An arginine on one helix of a bacterial FMN-dependent NADH:quinone oxidoreductase offers a binder two kinds of chemistry: a charged tip for hydrogen bonds and a long carbon stem for nonpolar packing. It sits in a mostly helical patch, the site for a 64-residue minibinder.

The target: MKLLHLDSSILGDASVSRQLTHGVVEVYRAVDPRLDVVYRDLGTEPLPHLSAANLGKDGDPLIDELKSADVLVIGAPMYNFTIATGLKSWIDRVTVAGKTFKYTDAGPVGLVPDKKTWIVATSGGAYAGTPIATMHVGYLKTVLNFVGIRDIEVICAEGLALPDRRDRSIAEARGRVQSIAIAGA

The starting binder: NISYVVMQFFLDGMSDEERDDLLRRFLEENGIDPDTDLMEEVKNMDADEADEVAQKFFRVLLKQ

Structure prediction before any mutation:
């Protein structure tokens, strides 16, 4: 099994999203000891921004690893109401006409094989069920859907800056990771 | 190392009794001295060694 693991937190090991995404990967490793993990830390080792010079380059290894992965795991901490700039740079580099989507007479169609995708969404405030969530997790779902990924589950840990919410939110997210059921396990 | 931090993150969600039981089961299943302070050992491991321990730890953790 191939797993693509993307982290985008600007924080080190103390990042809640990092700890949760690594936990998700460990669940998959416990089921498949031969798991092939491609890891990208987009927070501390960011990709070059999209430019006219790099737009649409053939054989981009980022696209190949996305298409070939069986499982996608994304750490998506909220910064200023949306995804991290490092994660956005990855989206810009993998969203390419003719490679990950194409235009048709009926509108755009995704070219990435659908796959089980885990989004770990963290935030200081609590925004679930509000319009703010559409700018963060909703945006990420929209771009993933655009390229053909629809099998998406979200593990949410919000309110991490709220003393009355932090511990409960972390405990709930930890429980979600521990309860992951992998088909064929 | 991230493996230590992730192991500790999941241990923090347990009661003292659950934590002690899990650590004891891990030491027994791997033939390690039961008086070993596993988390202090892992804290001082290099990243590759800690990663191998973390994988074994999660196999024990995820058993019901």
């Amino acid at each position: 099994m191939k797993l693509l693991h993307l982290d985008s937190s600007i924080l080190g090991d103390a990042s809640v999203s990092r700890q949760l995404t690594h936990g998700v990967v460990e669940v998959y490793r416990a089921v498949d000891p031969r798991l092939d993990v491609v890891y990208r830390d987009l927070g501390t080792e960011p990709l070059p921004h999209l430019s006219a010079a790099n737009l649409g380059k053939d054989g981009d290894p980022l696209i190949d690893e996305l298409k070939s992965a069986d499982v996608l795991v994304i750490g998506a901490p909220m910064y200023n109401f949306t995804i991290a700039t490092g994660l956005k740079s990855w989206i810009d580099r993998v969203t390419v006409a003719g490679k990950t989507f194409k235009y048709t007479d009926a509108g755009p169609v995704g070219l990435v094989p659908d796959k089980k995708t885990w989004i770990v969404a963290t935030s200081g405030g609590a925004y679930a069920g509000t319009p703010i969530a559409t700018m963060h997790v909703g945006y990420l779902k929209t771009v993933l859907n655009f390229v053909g990924i629809r099998d998406i589950e979200v593990i949410c840990a919000e309110g991490l800056a709220l003393p009355d919410r932090r511990d409960r939110s972390i405990a709930e997210a930890r429980g979600r990771v521990q309860s992951i059921a992998i088909a064929g396990a | 190392n991230i493996s230590y931090v992730v192991m500790q993150f999941f241990l923090d969600g347990m009661s003292d009794e659950e934590r002690d039981d899990l650590l004891r089961r891990f030491l027994e299943e791997n033939g390690i001295d039961p008086d070993t302070d596993l988390m202090e050992e892992v804290k001082n491991m290099d990243a590759d060694e800690a990663d191998e321990v973390a994988q074994k730890f999660f196999r024990v953790l995820l058993k019901q």

Every structure here is predicted, and every verdict on binding is calculated from those models rather than measured.

The arginine is the target's R174, and the binder's helix 1 brings F9 and F10 up against it. Earlier in that helix, I2, V5 and V6 cover the target's D13, Q19 and H22. The binder's helix 4 meets a stretch from E26 to A30 and also reaches Q178. Each variant is compared with the template, the best design so far. Mutations are always in the binder, and the residues they touch belong to the target.

V6T gives a hydroxyl to a helix 1 valine that rests on H22. Predicted affinity falls. The threonine still lies against H22 and now hydrogen-bonds to it, but the binder's I2 loses its own contact with that histidine. The new bond probably does not repay the loss of nonpolar packing.

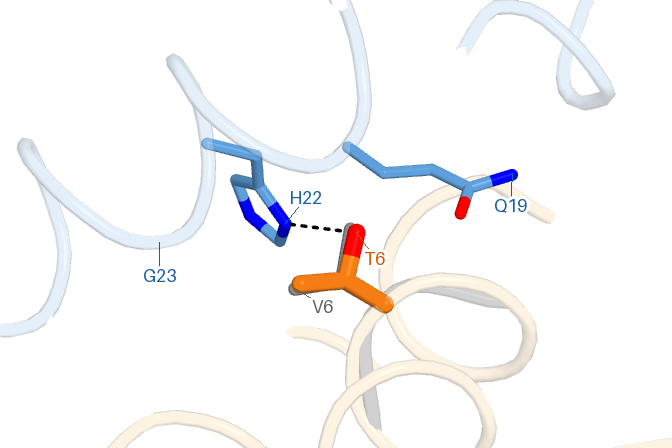
V6T beside the target's Q19, H22 and G23, with the old side chain in gray, the new one in orange and target residues in blue. The close-ups each come from a single predicted structure, whose polar contacts are dashed; only those that persist from model to model count as bonds in the text.

F10Y adds a hydroxyl to the ring that sits among G23, R174, V177 and Q178. Predicted affinity falls sharply, and the model can no longer place the binder reliably. Glycine has no side chain, so a ring can nestle close to the helix at G23, perhaps too close to accommodate an extra oxygen.

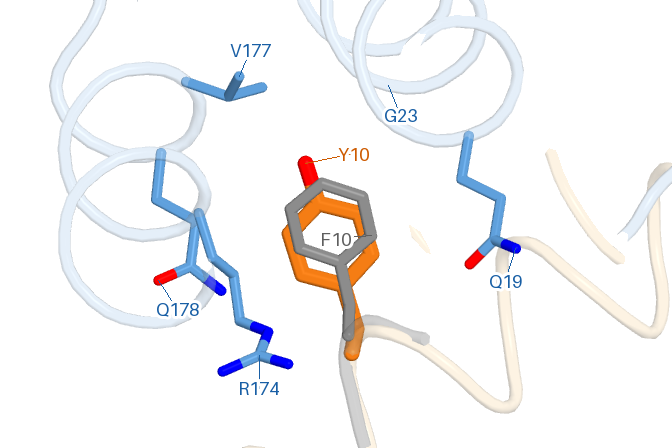
F10Y laid onto the template's pose, with the target's Q19, G23, R174, V177 and Q178.

F58Y makes the same substitution in helix 4, where the phenylalanine leans on E26. The result is a steep fall in predicted affinity, with no trustworthy pose. Tyrosine could in principle hydrogen-bond to a glutamate, but this ring may be too enclosed for a hydroxyl to find a partner or water.

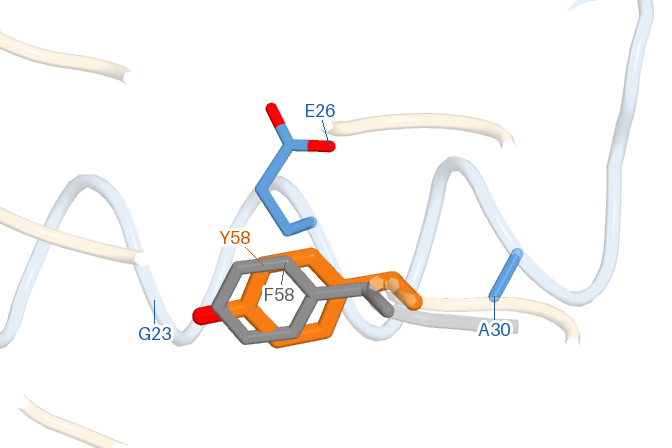
F58Y near the target's G23, E26 and A30.

D12N+D51K+F58M changes an aspartate that grazes R174, another that forms a salt bridge with R29 while sitting near the like-charged E26, and the ring on E26. Predicted affinity falls a long way. N12 still grazes R174 and M58 still meets E26, but K51 has no lasting contact. New backbone hydrogen bonds from the binder's N1 and I2 to D13 do not rescue the design. The lost salt bridge and the lost ring are both suspects.

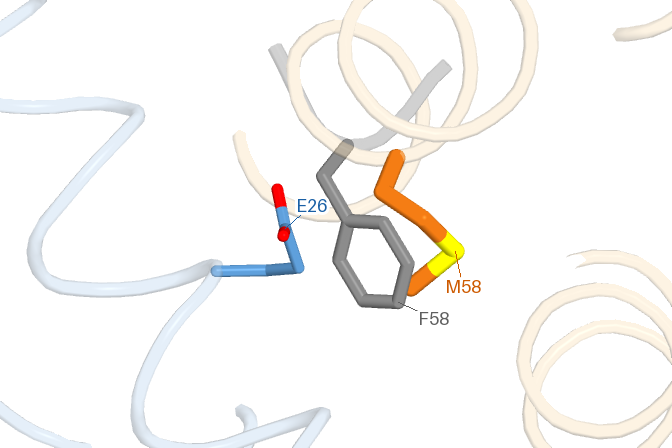
F58M against the target's E26.

V6L puts a longer nonpolar side chain in place of the valine on H22. Down goes predicted affinity, by a wide margin, and the binder's position becomes uncertain. Taken with the threonine result, this suggests a spot suited to something both compact and nonpolar.

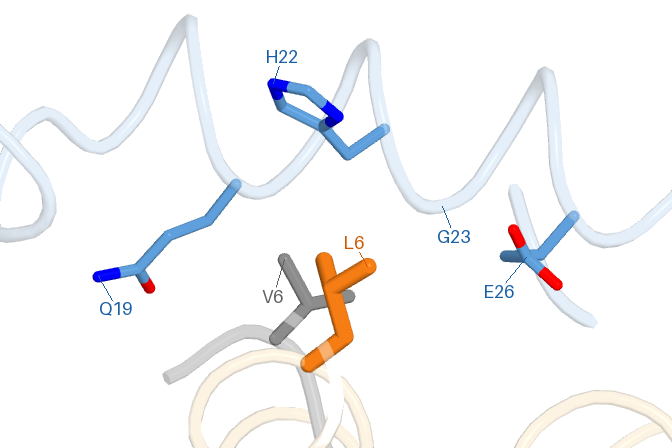
V6L among the target's Q19, H22, G23 and E26.

F9W+F58Y+L62N touches both interface helices. F9 fits among Q19, L20, I170 and R174, with a backbone hydrogen bond to the arginine, while F58 lies on E26 and L62 on V27 and Q178. Predicted affinity falls heavily, and no dependable pose emerges. F58Y did as much alone, so the effects of the larger ring at 9 and the polar group at 62 remain unknown.

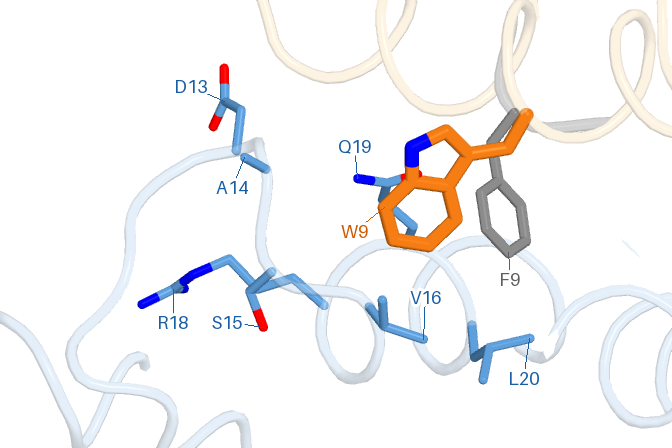
F9W laid onto the template's pose, near the target's V16, Q19 and L20.

I2M+F9T+L62I replaces the isoleucine on D13 and H22, the ring between L20 and R174, and the leucine on V27 and Q178. The fall in predicted affinity is large, and the model cannot settle on a complex. Threonine would leave much of the ring's space empty, although the other mutations may contribute.

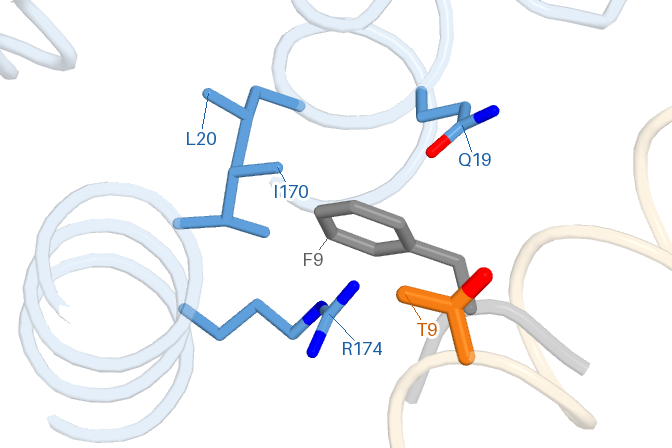
F9T with the target's Q19, L20, I170 and R174.

F9Y keeps the ring that contacts Q19, L20, I170 and R174 and adds only a hydroxyl. Predicted affinity falls steeply, leaving no credible pose. L20 and I170 make this a greasy recess, which is probably a poor match for a larger, polar-tipped ring.

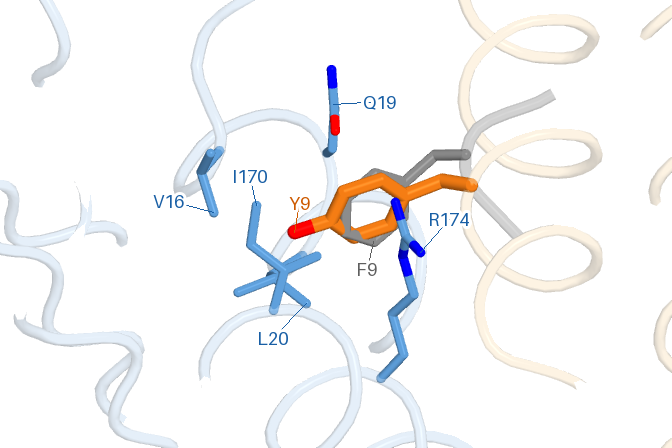
F9Y among the target's V16, Q19, L20, I170 and R174.

F9Y+F10E+R59L alters both rings beside R174, along with the helix 4 arginine that rests on A30. Again predicted affinity falls far, and the docking is unresolved. Glutamate might seem a natural partner for R174, but it gives up the ring's broad surface against G23 and V177. With F9Y present, its own effect cannot be read.

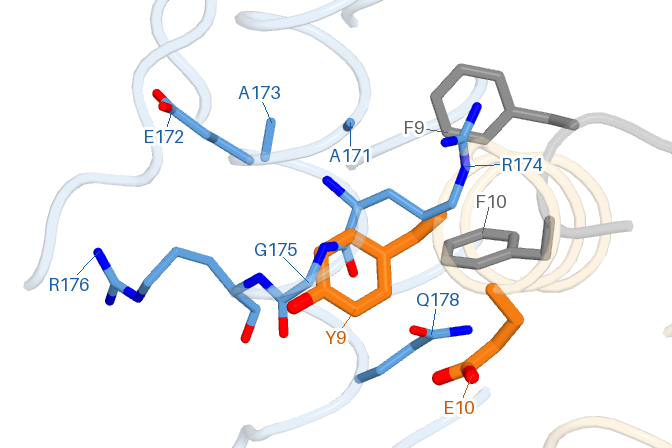
F10E and F9Y laid onto the template's pose, near the target's R174, G175 and Q178.

A54V enlarges a helix 4 alanine that only brushes E26. Predicted affinity rises, and this variant becomes the template. The valine sits firmly against E26, while the binder's F58 gains contact with G23 and its L61 with Q178. The added methyl groups seem to fill a gap and help seat the helix. Even a charged residue like glutamate has carbons to pack against.

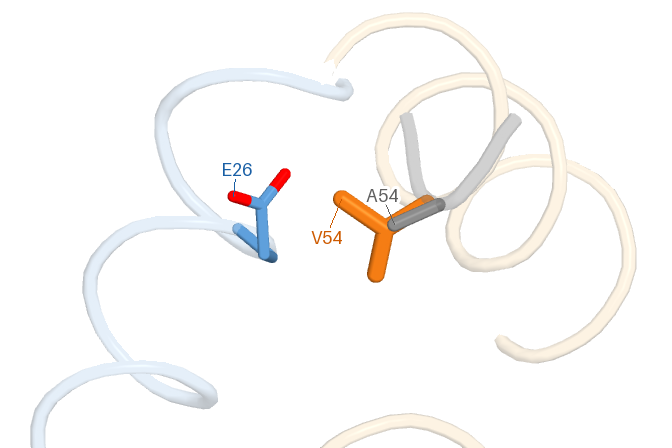
A54V next to the target's E26.

M14L+L27K+D48E changes residues in a loop, helix 2 and helix 4, none in steady contact with the target. Predicted affinity rises, so all three join A54V in the template. The new side chains make no steady contact either, and the interface therefore does not explain the gain. An effect on the binder's own fold is possible, but no single mutation can take the credit.

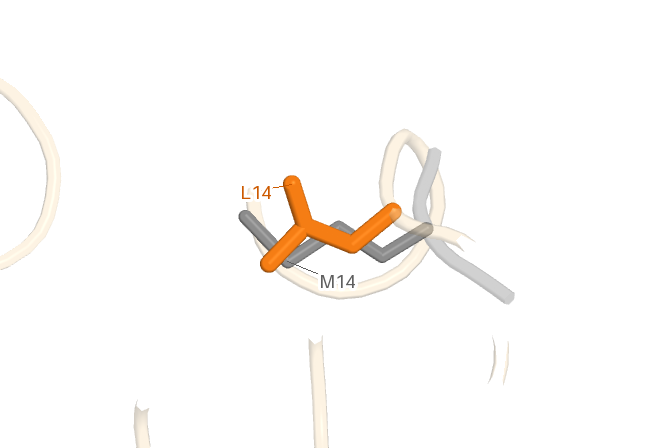
M14L, with no target residue close enough to be drawn.

V6T+F9L+Q55A swaps the valine on H22, the ring in the L20 and I170 recess, and a helix 4 glutamine lying against R29. Predicted affinity falls well below the template's, and the pose is lost. V6T was already unfavorable alone, and the smaller side chains at 9 and 55 may take away further packing.

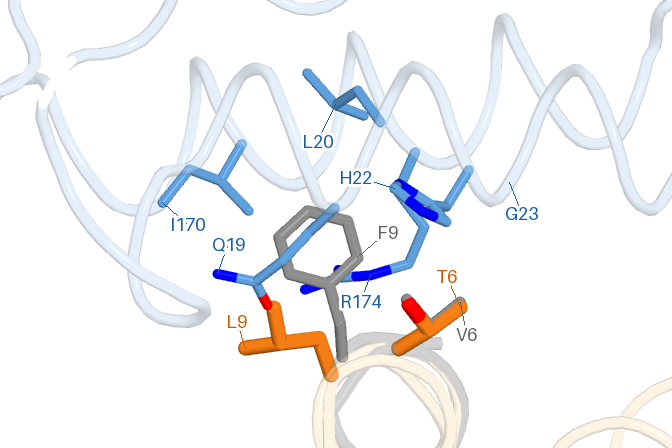
F9L and V6T laid onto the template's pose, with the target's Q19, L20, H22, I170 and R174.

F9Y+F58L+R59A changes that same ring, the ring now spanning G23 and E26, and the arginine on A30. A large fall in predicted affinity follows, with no convincing placement. F9Y could account for it, so this says little about leucine at 58 or alanine at 59.

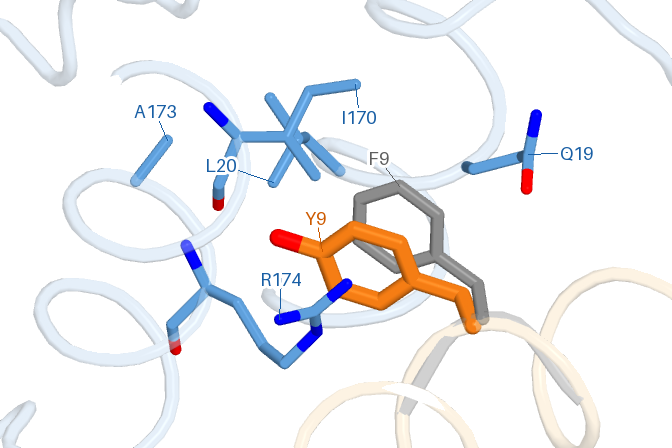
F9Y laid onto the template's pose, among the target's Q19, L20, I170 and R174.

F9L by itself offers Q19, L20, I170 and R174 a branched hydrocarbon in place of the ring. Predicted affinity falls sharply, and the binder again lacks a reliable pose. Since leucine and tyrosine each fare badly alone, the recess appears to need phenylalanine's size and flat shape as well as its nonpolar character.

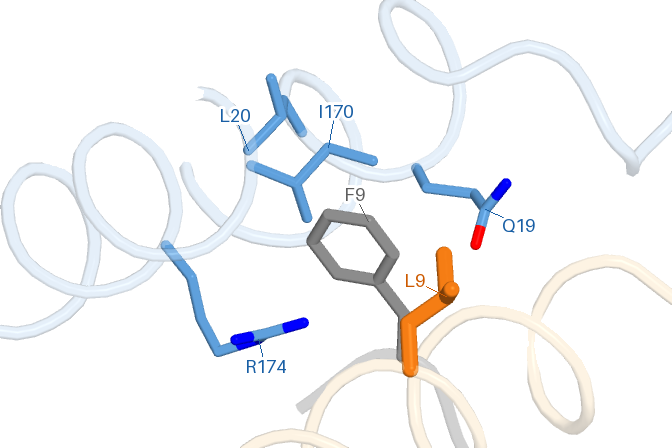
F9L laid onto the template's pose, facing the target's Q19, L20, I170 and R174.

L61I rearranges the atoms of the helix 4 leucine that has rested on Q178 since A54V. Here predicted affinity falls by a lot, and the isoleucine only skims Q178. Branching nearer the backbone probably changes the side chain's reach, and it may also suit the helix less well.

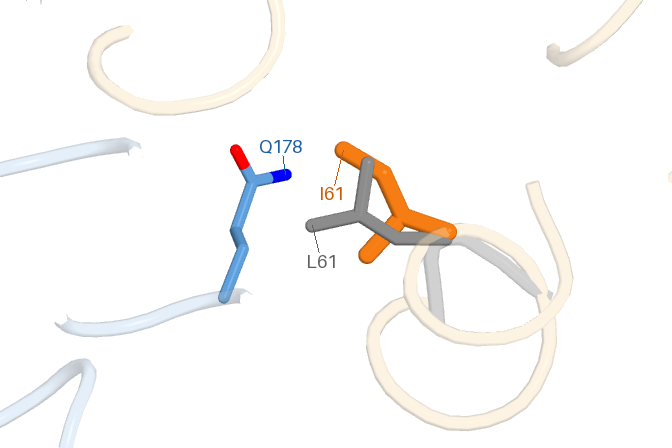
L61I beside the target's Q178.

F9W+F10Y+R59A enlarges both rings around R174 and trims the arginine on A30. Predicted affinity falls heavily, with no well-defined complex. F10Y was damaging alone, and tryptophan may add crowding next door.

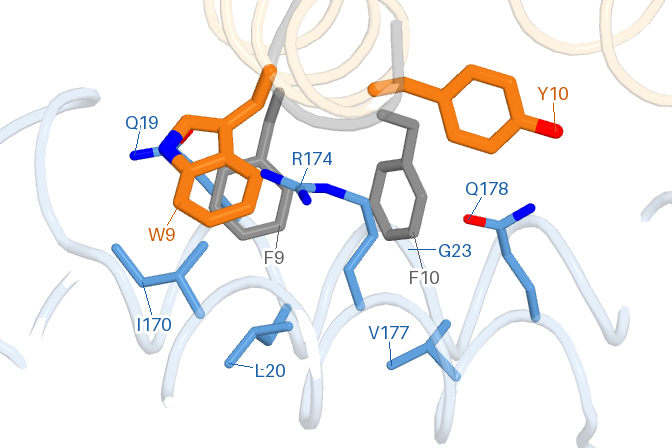
F10Y and F9W laid onto the template's pose, with the target's L20, G23, I170, R174 and V177.

N1F+D12I+F58Y puts nonpolar side chains where the binder lightly touches D13 and R174, and a hydroxyl on the ring over G23 and E26. Predicted affinity falls steeply, and the binding mode is uncertain. This echoes F58Y alone, and the extra nonpolar surface at the edges does not compensate.

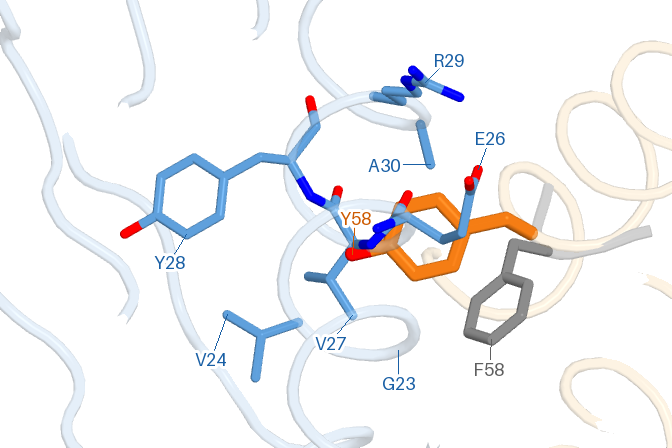
F58Y laid onto the template's pose, near the target's G23, E26, V27 and A30.

The best design overall is the starting binder with M14L+L27K+D48E+A54V. Its predicted affinity is higher than at the start, and its interface is modelled with confidence.

The final binder: NISYVVMQFFLDGLSDEERDDLLRRFKEENGIDPDTDLMEEVKNMDAEEADEVVQKFFRVLLKQ

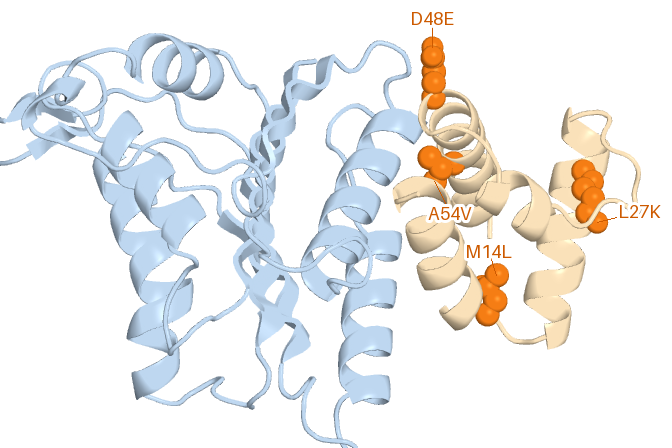
The final complex, with the target in pale blue, the binder in pale orange and the side chains that differ from the start as orange spheres.

Against this target, the predictions favor three phenylalanines on the binder: F9 in the recess formed by Q19, L20, I170 and R174, F10 between G23 and V177, and F58 over G23 and E26. Around them, they favor a compact nonpolar valine at 6 against H22, a valine at 54 to fill the space by E26, and a leucine at 61 to reach Q178. The binder's D51 keeps its salt bridge to R29, and I2, V5, Q55, R59 and L62 complete the contact surface, though none of these is tested alone.

The predictions argue against adding a hydroxyl to any of the three rings, giving up the ring at 9, making position 6 longer or more polar, or moving the branch at 61. Despite its many charged and polar residues, this site appears to want closely fitted nonpolar side chains, with extra bulk only where there is a gap to fill.